# Designing a nanobody against an acidobacterial cytochrome c domain

The target is a cytochrome c domain-containing protein from Acidobacteriota: MNAVLRCLWMIALTSTVCPSWLAAQSDAASLFKSKCVLCHAPDGSGNSPSGKALKAKDLRSEETQKKSDAELAQVITQGRNKMPAFGQKLNLGQIQQLVAYIHELAKK

The starting nanobody, numbered sequentially along its chain: QVQLQESGGGLVQAGGSLRLSCAASGSVTNPSSMGWYRQAPGKQREFVAISMFGNTYYAGSVKGRFTISRDNAKNTVYLQMNSLEPEDTAVYYCNVFWDAVYYWGQGTQVTVSA

Predicted starting complex, target first:
């Protein structure tokens, strides 16, 4: 006898599907591990053999963190000095996720 | 598990050539980078050459004389060293980056006599 009243209350809960940012953060960490850690190290410091050899920037530094998101995305897309260009390997959404991840590295 | 086997070192006269090889074995497939470092007596280990993401990079002191190359089917990286100088005398180390970990070979001695 109460089946109709129960259906009306469930409609309001279907609009709260928002797990996409958790998947995006997991994807960003995996992208960073596979594309960036080689030179920037897991913590973004650049303290890795290749990072030291190629003079990779410390991503946690004020110099990096004061750059705009557009500038960081442009560097990832086009490359810079000895940093490879990733614009042919990564789409814009992935590059934007990496930019957000770079800001998270500084929040330690 | 990744094991690195270096070969091709030895004694050579100045102006001569050597080709170093480093084969990666175990679970490694298409590592993100393979490269070479060297350490001369009394000096810190220094970068020589790296192949990564389809690009090659060289230390300034070896650019134009050394060539890095890869055979991905064999998981092997090579260093062709031409116009060798006594200052190239060092232990040469293979370096591989795989699954977010760096692996190092045991080194091969290169000695360039005057």
């Amino acid at each position: 006898m109460n089946a109709v009243l129960r259906c009306l209350w469930m409609i309001a809960l279907t609009s709260t599907v928002c797990p996409s940012w958790l998947a995006a953060q997991s994807d960003a960490a995996s992208l960073f591990k596979s594309k960036c850690v080689l030179c920037h190290a897991p913590d973004g410091s650049g303290n890795s053999p290749s990072g030291k050899a190629l003079k990779a920037k410390d991503l946690r530094s004020e110099e990096t963190q004061k750059k705009s998101d557009a500038e960081l995305a442009q560097v990832i897309t086009q490359g810079r000095n000895k940093m490879p260009a990733f614009g042919q390997k990564l789409n814009l959404g992935q590059i934007q996720q990496l930019v957000a991840y770079i800001h998270e590295l500084a929040k330690k | 598990q990744v094991q690195l086997q270096e070969s091709g070192g030895g004694l050579v006269q100045a102006g001569g050539s050597l080709r170093l090889s480093c084969a990666a074995s175990g679970s490694v497939t298409n590592p993100s980078s393979m490269g070479w470092y060297r350490q001369a007596p009394g000096k810190q280990r220094e970068f020589v050459a790296i192949s990564m993401f389809g690009n090659t990079y060289y230390a300034g002191s070896v650019k134009g004389r050394f060539t890095i190359s890869r055979d991905n089917a064999k998981n092997t990286v090579y260093l062709q060293m031409n116009s060798l100088e006594p200052e190239d005398t060092a232990v040469y180390y293979c370096n591989v980056f795989w699954d977010a970990v760096y692996y190092w070979g045991q080194g091969t001695q290169v000695t360039v006599s005057a």

However plausible they look, all structures and binding effects here are predictions rather than measurements.

## 1. Y57W and Y102F

How do Y57W in CDR2 and Y102F in CDR3 alter the way the binder recognises the target?

Result: Predicted recognition is essentially unchanged.

Both new rings keep the tyrosines' packing, W57 against target L54 and K82, and F102 against target L38, S48 and P49. Hydrogen bonds disappear, from position 57 to the K82 backbone and from 102 to L38 and S50, which suggests that they are dispensable. The starting nanobody remains the parent sequence.

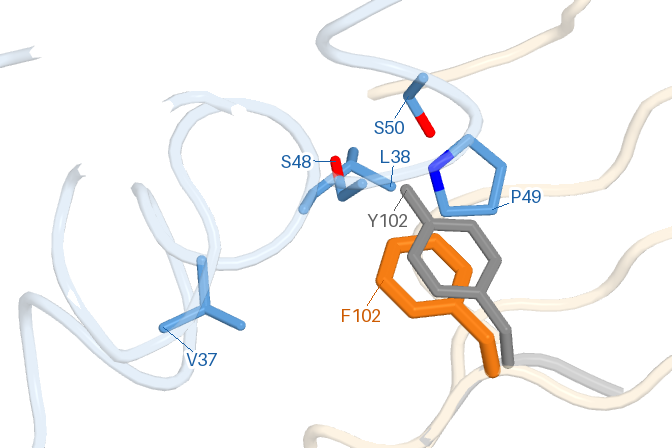
Y102F beside target L38, S48, P49 and S50, with the old side chain gray, the new one orange and target residues blue. These views use one predicted model apiece and draw its polar contacts as dashes; the description keeps to bonds found in a majority of the models.

## 2. Y57I

After Y57I, does the binder bind more or less avidly?

Result: Apparently neither; predicted binding is much the same.

Isoleucine gives up the backbone hydrogen bond but still rests against target L54 and K82. An aromatic ring seems unnecessary here. The parent sequence stays.

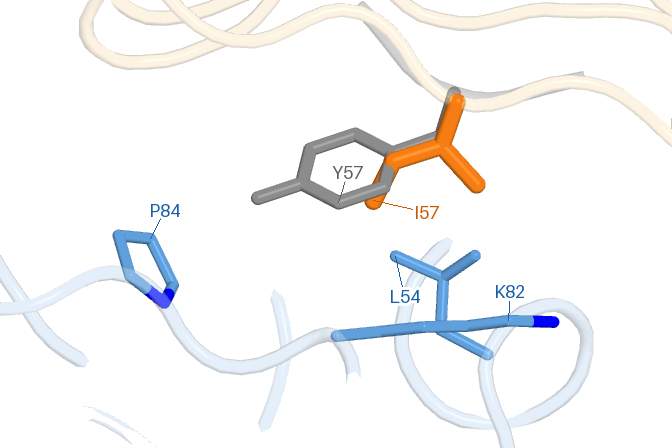
Y57I with target L54, K82 and P84.

## 3. Y57D

True or false: the Y57D variant binds less tightly than the parent sequence.

Result: False; modelled binding is roughly equal.

Aspartate still touches target L54 and K82, and trades the backbone hydrogen bond for a salt bridge with that lysine. Binder M52 loses touch with target C39. Pairing charges carries a cost in shedding water, which may explain why nothing is gained. The change is not kept.

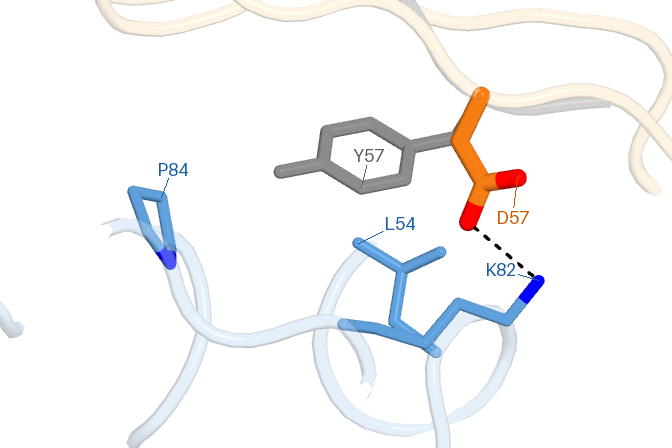
Y57D with target L54, K82 and P84.

## 4. I50L and F53R

How is binding affected by I50L and F53R, both in CDR2?

Result: Negatively, the prediction says.

Binder L50 settles against target S50 and L54, which isoleucine scarcely reached. But R53 exchanges phenylalanine's packing on target K35, L38 and F86 for a hydrogen bond to the K35 backbone, and binder Y57 loses its bond to target K82. A charged group is plausibly a poor fit for this largely greasy patch, though neither change is tested alone. Both are dropped.

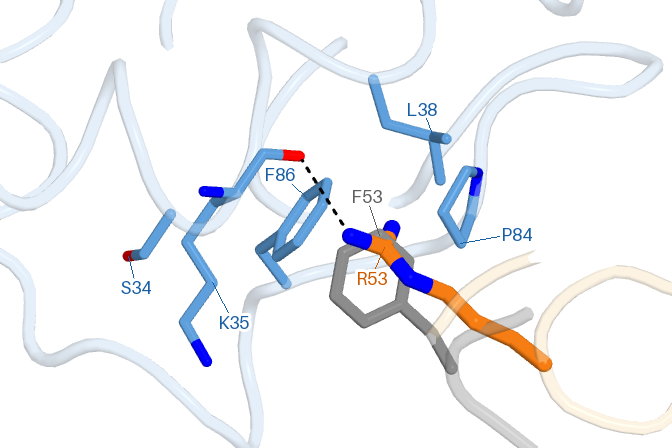
F53R with target K35, L38 and F86.

## 5. Y57G

How does Y57G alter recognition of the target?

Result: Predicted recognition worsens.

With no side chain, position 57 lets go of target L54 and K82. Binder M52 also leaves target C39, but that happened harmlessly with aspartate, so the lost packing at 57 is the likelier cause. The parent sequence stands.

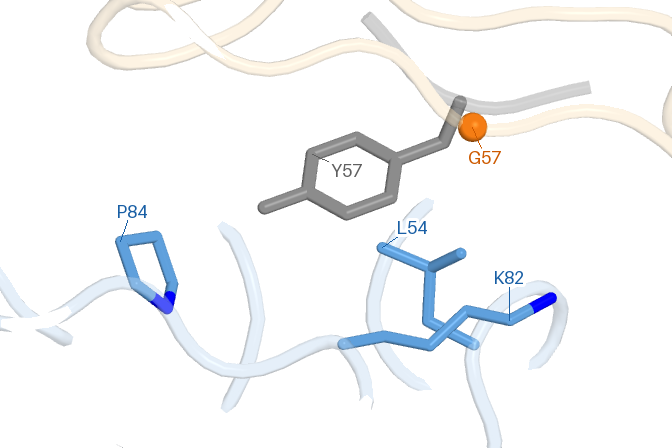
Y57G with target L54, K82 and P84.

## 6. S33T and Y102A

After S33T in CDR1 and Y102A, is binding more or less avid?

Result: Far less avid, according to the prediction.

No reliable bound arrangement emerges, so new contacts cannot be read. In the parent sequence, binder S33 touches target L38, while Y102 spans target L38, S48 and P49. Alanine is probably too small to cover that surface, although threonine may share the blame. Neither change is kept.

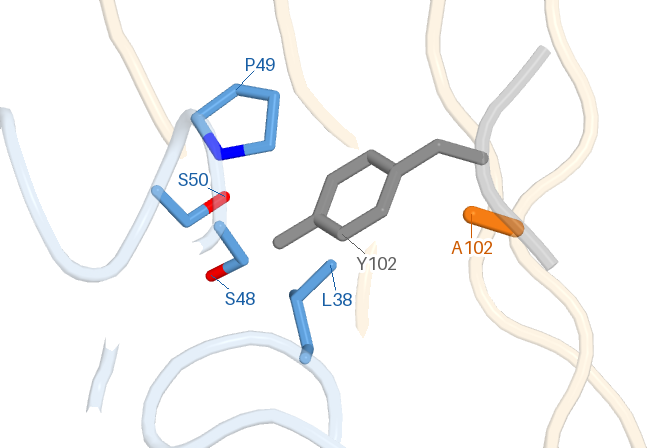
Y102A with target L38, S48, P49 and S50.

## 7. S33W and Y102I

True or false: the variant with S33W and Y102I binds less tightly than the parent sequence.

Result: True; it is predicted to bind much less tightly.

Again the binder cannot be placed with confidence. Tryptophan may crowd target L38, or branched isoleucine may be no substitute for a flat ring against target P49. The pair cannot separate these possibilities and is discarded.

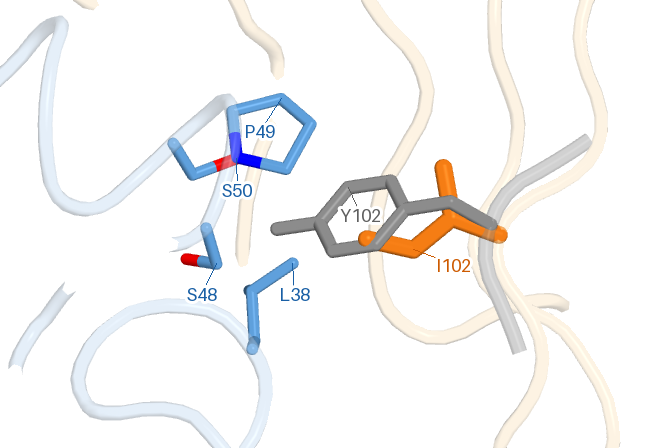
Y102I, laid onto the earlier design's pose, with target L38, S48, P49 and S50.

## 8. Y102W

How is binding affected by Y102W alone?

Result: Positively; predicted binding improves.

Tryptophan lies against target L38, P49 and S50 without tyrosine's hydrogen bonds. Nearby, binder I50 gains contact with target S50 and L54, while binder S33 and M52 draw away from target L38 and L54, respectively. A broader ring probably covers the leucine and proline better. This design becomes the parent sequence.

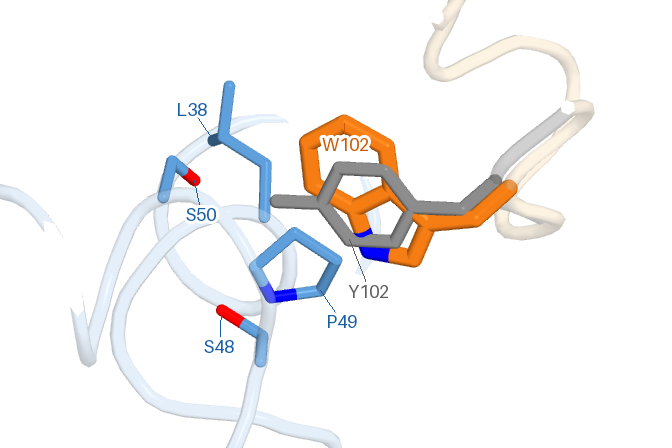
Y102W with target L38, S48, P49 and S50.

## 9. S32R and F97I

How do S32R in CDR1 and F97I in CDR3 alter recognition?

Result: Predicted recognition worsens sharply.

Binder F97 normally sits against target V37 and L38, and S32 only grazes L38. The variant has no trustworthy pose. Losing the ring could matter, as could bringing a positive charge near target K33 and K35. Both changes are set aside.

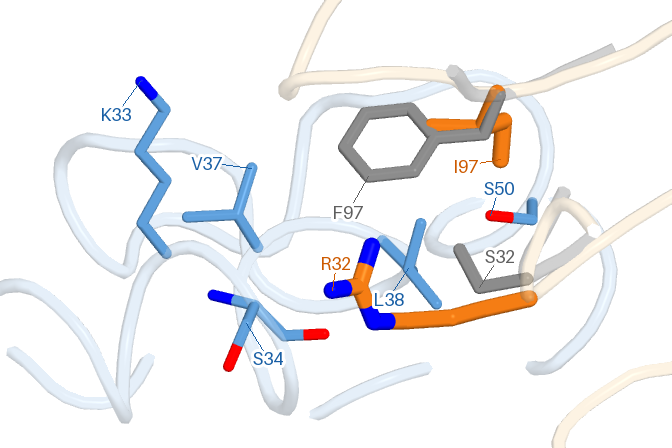
F97I and S32R with target K33, S34, V37 and L38.

## 10. S32H, N95I, A100G and W102L

After S32H in CDR1 and N95I, A100G and W102L in CDR3, does the binder bind more or less avidly?

Result: Much less avidly, the modelling suggests.

There is no dependable complex to inspect. Binder S32 and N95 were marginal contacts, A100 touched target K33, and W102 covered target L38, P49 and S50. Removing the ring at 102 is a reasonable suspect, as in designs 6 and 7, but it never happens in isolation. Nothing is carried forward.

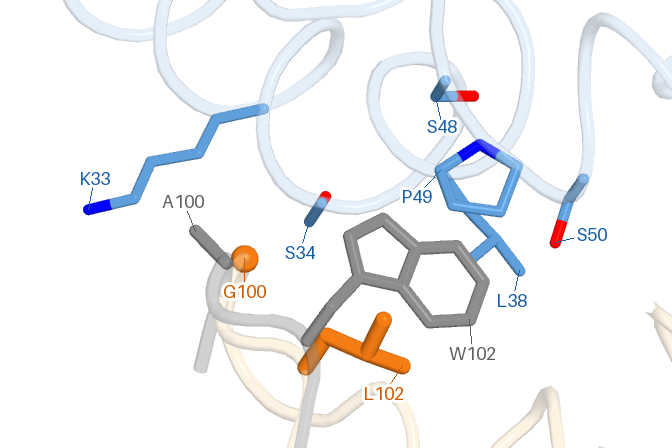
W102L and A100G with target K33, L38, P49 and S50.

## 11. F97H

True or false: the F97H variant binds less tightly than the parent sequence.

Result: True, and by a wide predicted margin.

Histidine keeps contact with target L38 but loses V37, and binder I50 leaves target L54, although binder S33 regains L38. In this setting, the smaller, more polar ring seems to cover the hydrophobic pair poorly. The parent sequence keeps F97.

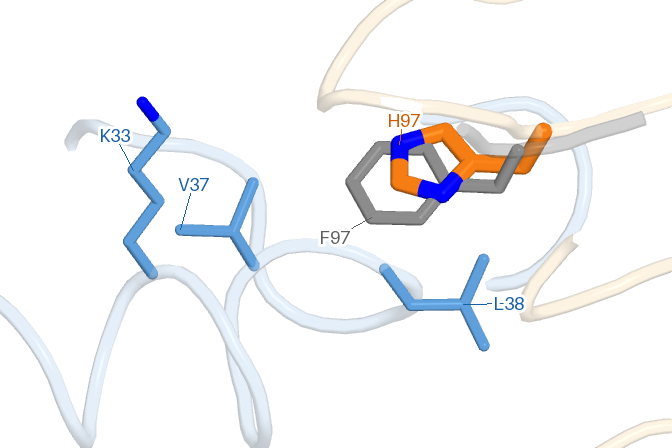
F97H with target V37 and L38.

## 12. S33G

How is binding affected by S33G?

Result: It isn't, really, in the prediction.

Glycine, like serine, only brushes target L38. Elsewhere, binder F53 reaches target P84 and binder D99 forms a salt bridge with target K33, while binder I50 loses target S50 and L54. These shifts may cancel out. The parent sequence is retained.

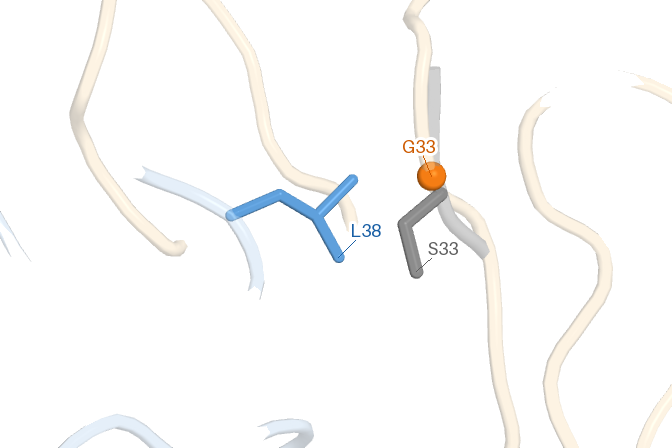
S33G beside target L38.

## 13. T29S, N55S, W98Y and W102Y

How do T29S in CDR1, N55S in CDR2, and W98Y and W102Y in CDR3 alter recognition?

Result: Recognition is predicted to worsen.

Binder positions 29, 55 and 98 make little or no contact before or after. Y102 restores hydrogen bonds to target L38 and S50, while binder I50 loses the packing it gained in design 8. The decline fits a preference for tryptophan at 102, though the other changes could contribute. All are dropped.

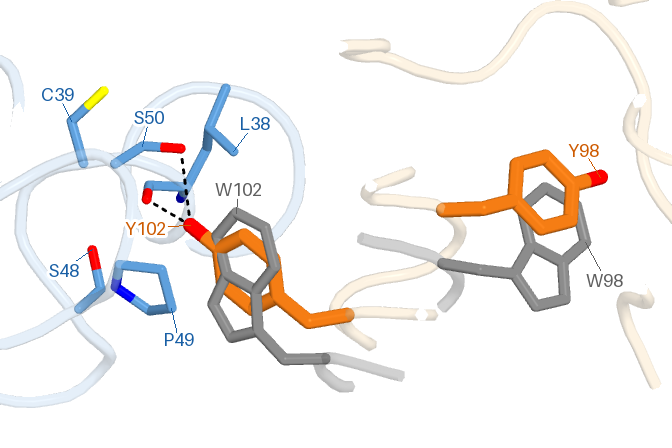
W102Y and W98Y with target L38, S48, P49 and S50.

## 14. S33G, N55Q, Y57H and F97H

After S33G, N55Q, Y57H and F97H together, is binding more or less avid?

Result: More avid, the prediction indicates.

The longer Q55 rests on target P84, which asparagine hardly reached. H57 keeps target L54 and K82 but not the backbone hydrogen bond. The shifts seen with G33 alone return, including the salt bridge from binder D99 to target K33.

H97, so damaging in design 11, now touches both target V37 and L38. Perhaps its new neighbours let it seat differently, but no single change can take the credit. All four enter the new parent sequence.

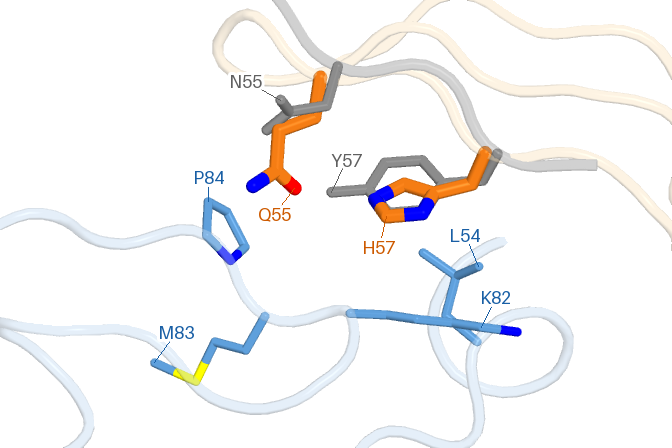
Y57H and N55Q with target L54, K82 and P84.

## 15. Q55S and W102Y

True or false: the variant with Q55S and W102Y binds less tightly than the parent sequence.

Result: True; its computed binding is weaker.

The short S55 falls away from target P84. Y102 packs on target L38, S48 and P49 and adds hydrogen bonds to L38 and S48, yet these apparently do not make up for the smaller side chains. The parent sequence keeps Q55 and W102.

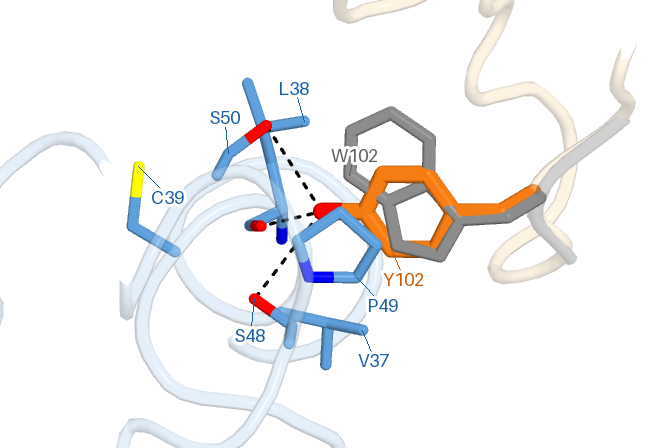
W102Y with target L38, S48, P49 and S50.

## 16. I50T and F53M

How is binding affected by I50T and F53M?

Result: Negatively, as modelled.

Binder position 50 is a faint contact either way, and M53 touches the same target residues as phenylalanine: K35, L38, P84 and F86. However, framework residue F47 loses target L54, and binder Q55 loses P84. A flexible methionine or a more polar threonine may support these neighbours less well. Neither is kept.

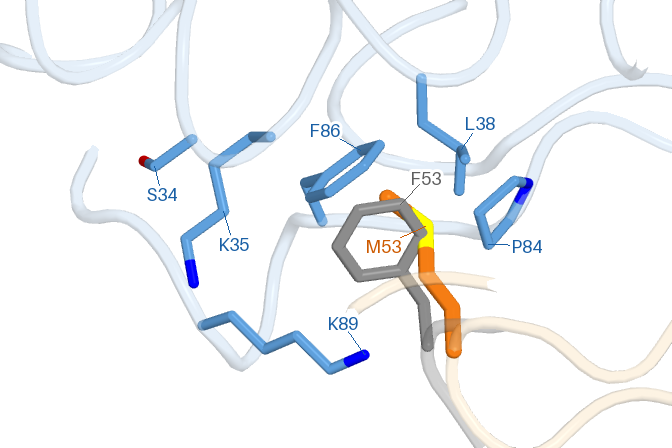
F53M with target K35, L38, P84 and F86.

## 17. F53M and A100W

How do F53M and A100W alter recognition?

Result: Predicted recognition worsens greatly.

M53 now misses target P84. W100 keeps alanine's contact with target K33 and adds V37 and P42, so the contacts alone hardly explain so large a decline. The bulky ring may strain CDR3, but its effect cannot be separated from methionine's. The parent sequence stands.

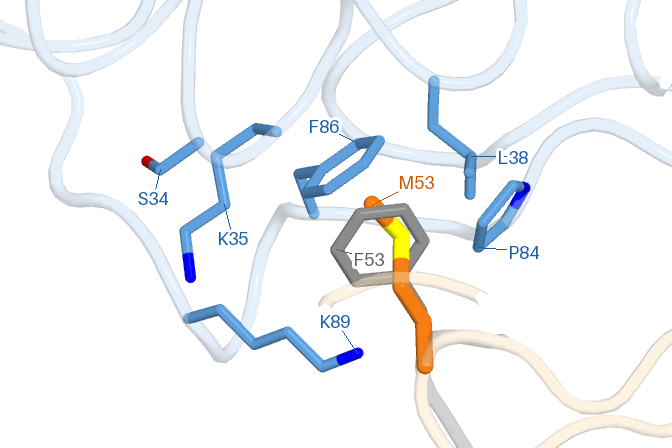
F53M with target K35, L38, P84 and F86.

## 18. H57E and Y58F

After H57E and Y58F in CDR2, does the binder bind more or less avidly?

Result: More avidly, by prediction.

E57 keeps the packing on target L54 and K82, and F58 just brushes K82. Glutamate's charge may suit the lysine, though no salt bridge appears.

Binder Q55 and framework Y37 gain hydrogen bonds to the backbones of target K82 and S50, respectively, and binder I50 reaches target L38. Meanwhile binder M52 leaves target C39, F53 leaves L38, and W102 leaves S50. The benefit may come from this overall resettling, and both changes join the parent sequence.

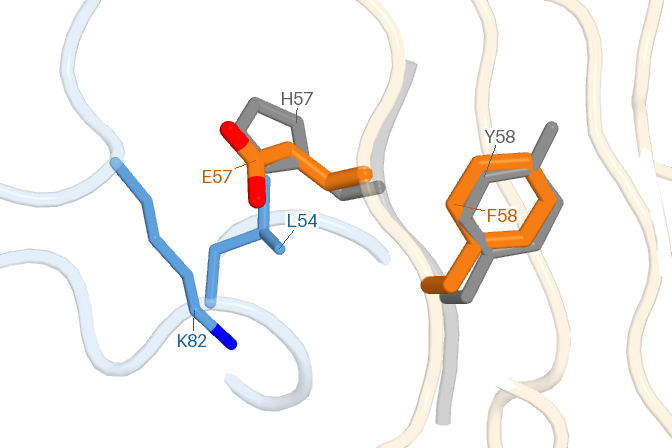
H57E and Y58F with target L54 and K82.

## 19. S32N

True or false: the S32N variant binds less tightly than the parent sequence.

Result: True; predicted binding weakens.

Serine only skims target S34 and L38. Asparagine adds a hydrogen bond to the S34 backbone, but binder W102 loses contact with target P42. The new bond may come at the price of packing elsewhere, and the change is not kept.

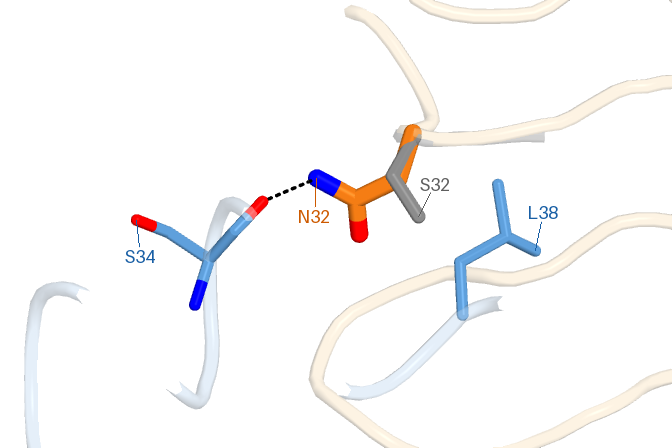
S32N with target S34 and L38.

## What this target wants

Design 18 is the best overall, with a confidently modelled interface and predicted binding far better than at the start. It carries S33G, N55Q, Y57E, Y58F, F97H and Y102W.

Its sequence is: QVQLQESGGGLVQAGGSLRLSCAASGSVTNPSGMGWYRQAPGKQREFVAISMFGQTEFAGSVKGRFTISRDNAKNTVYLQMNSLEPEDTAVYYCNVHWDAVWYWGQGTQVTVSA

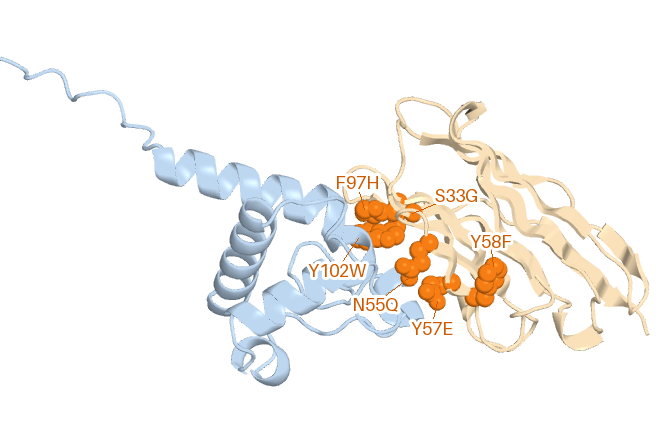
The final complex, with the target pale blue, the binder pale orange and side chains that differ from the start as orange spheres.

The predictions favor broad packing around target L38, P49, L54 and P84. Binder position 102 does best with tryptophan, which finally spans target V37, L38, P42, S48 and P49. Framework Y37 and W104 flank target P49, while binder F47, I50 and M52 supply hydrophobic cover around target L54 and L38.

In CDR2, the favored choices are phenylalanine at 53 against target K35, P84 and F86, and glutamine at 55 to reach target P84 and K82. Position 57 accepts varied chemistry as long as a side chain meets target L54 and K82. In CDR3, position 97 does best with a ring reaching both target V37 and L38, which histidine manages only alongside other changes. Binder D99 and the small A100 meet target K33.

The predictions argue against glycine at 57 and, less directly because other changes came with them, against losing the ring at 53 or 102 and adding bulk at 33 or 100. Position 32 fares best left as serine. Above all, they discourage giving up packing to gain a hydrogen bond.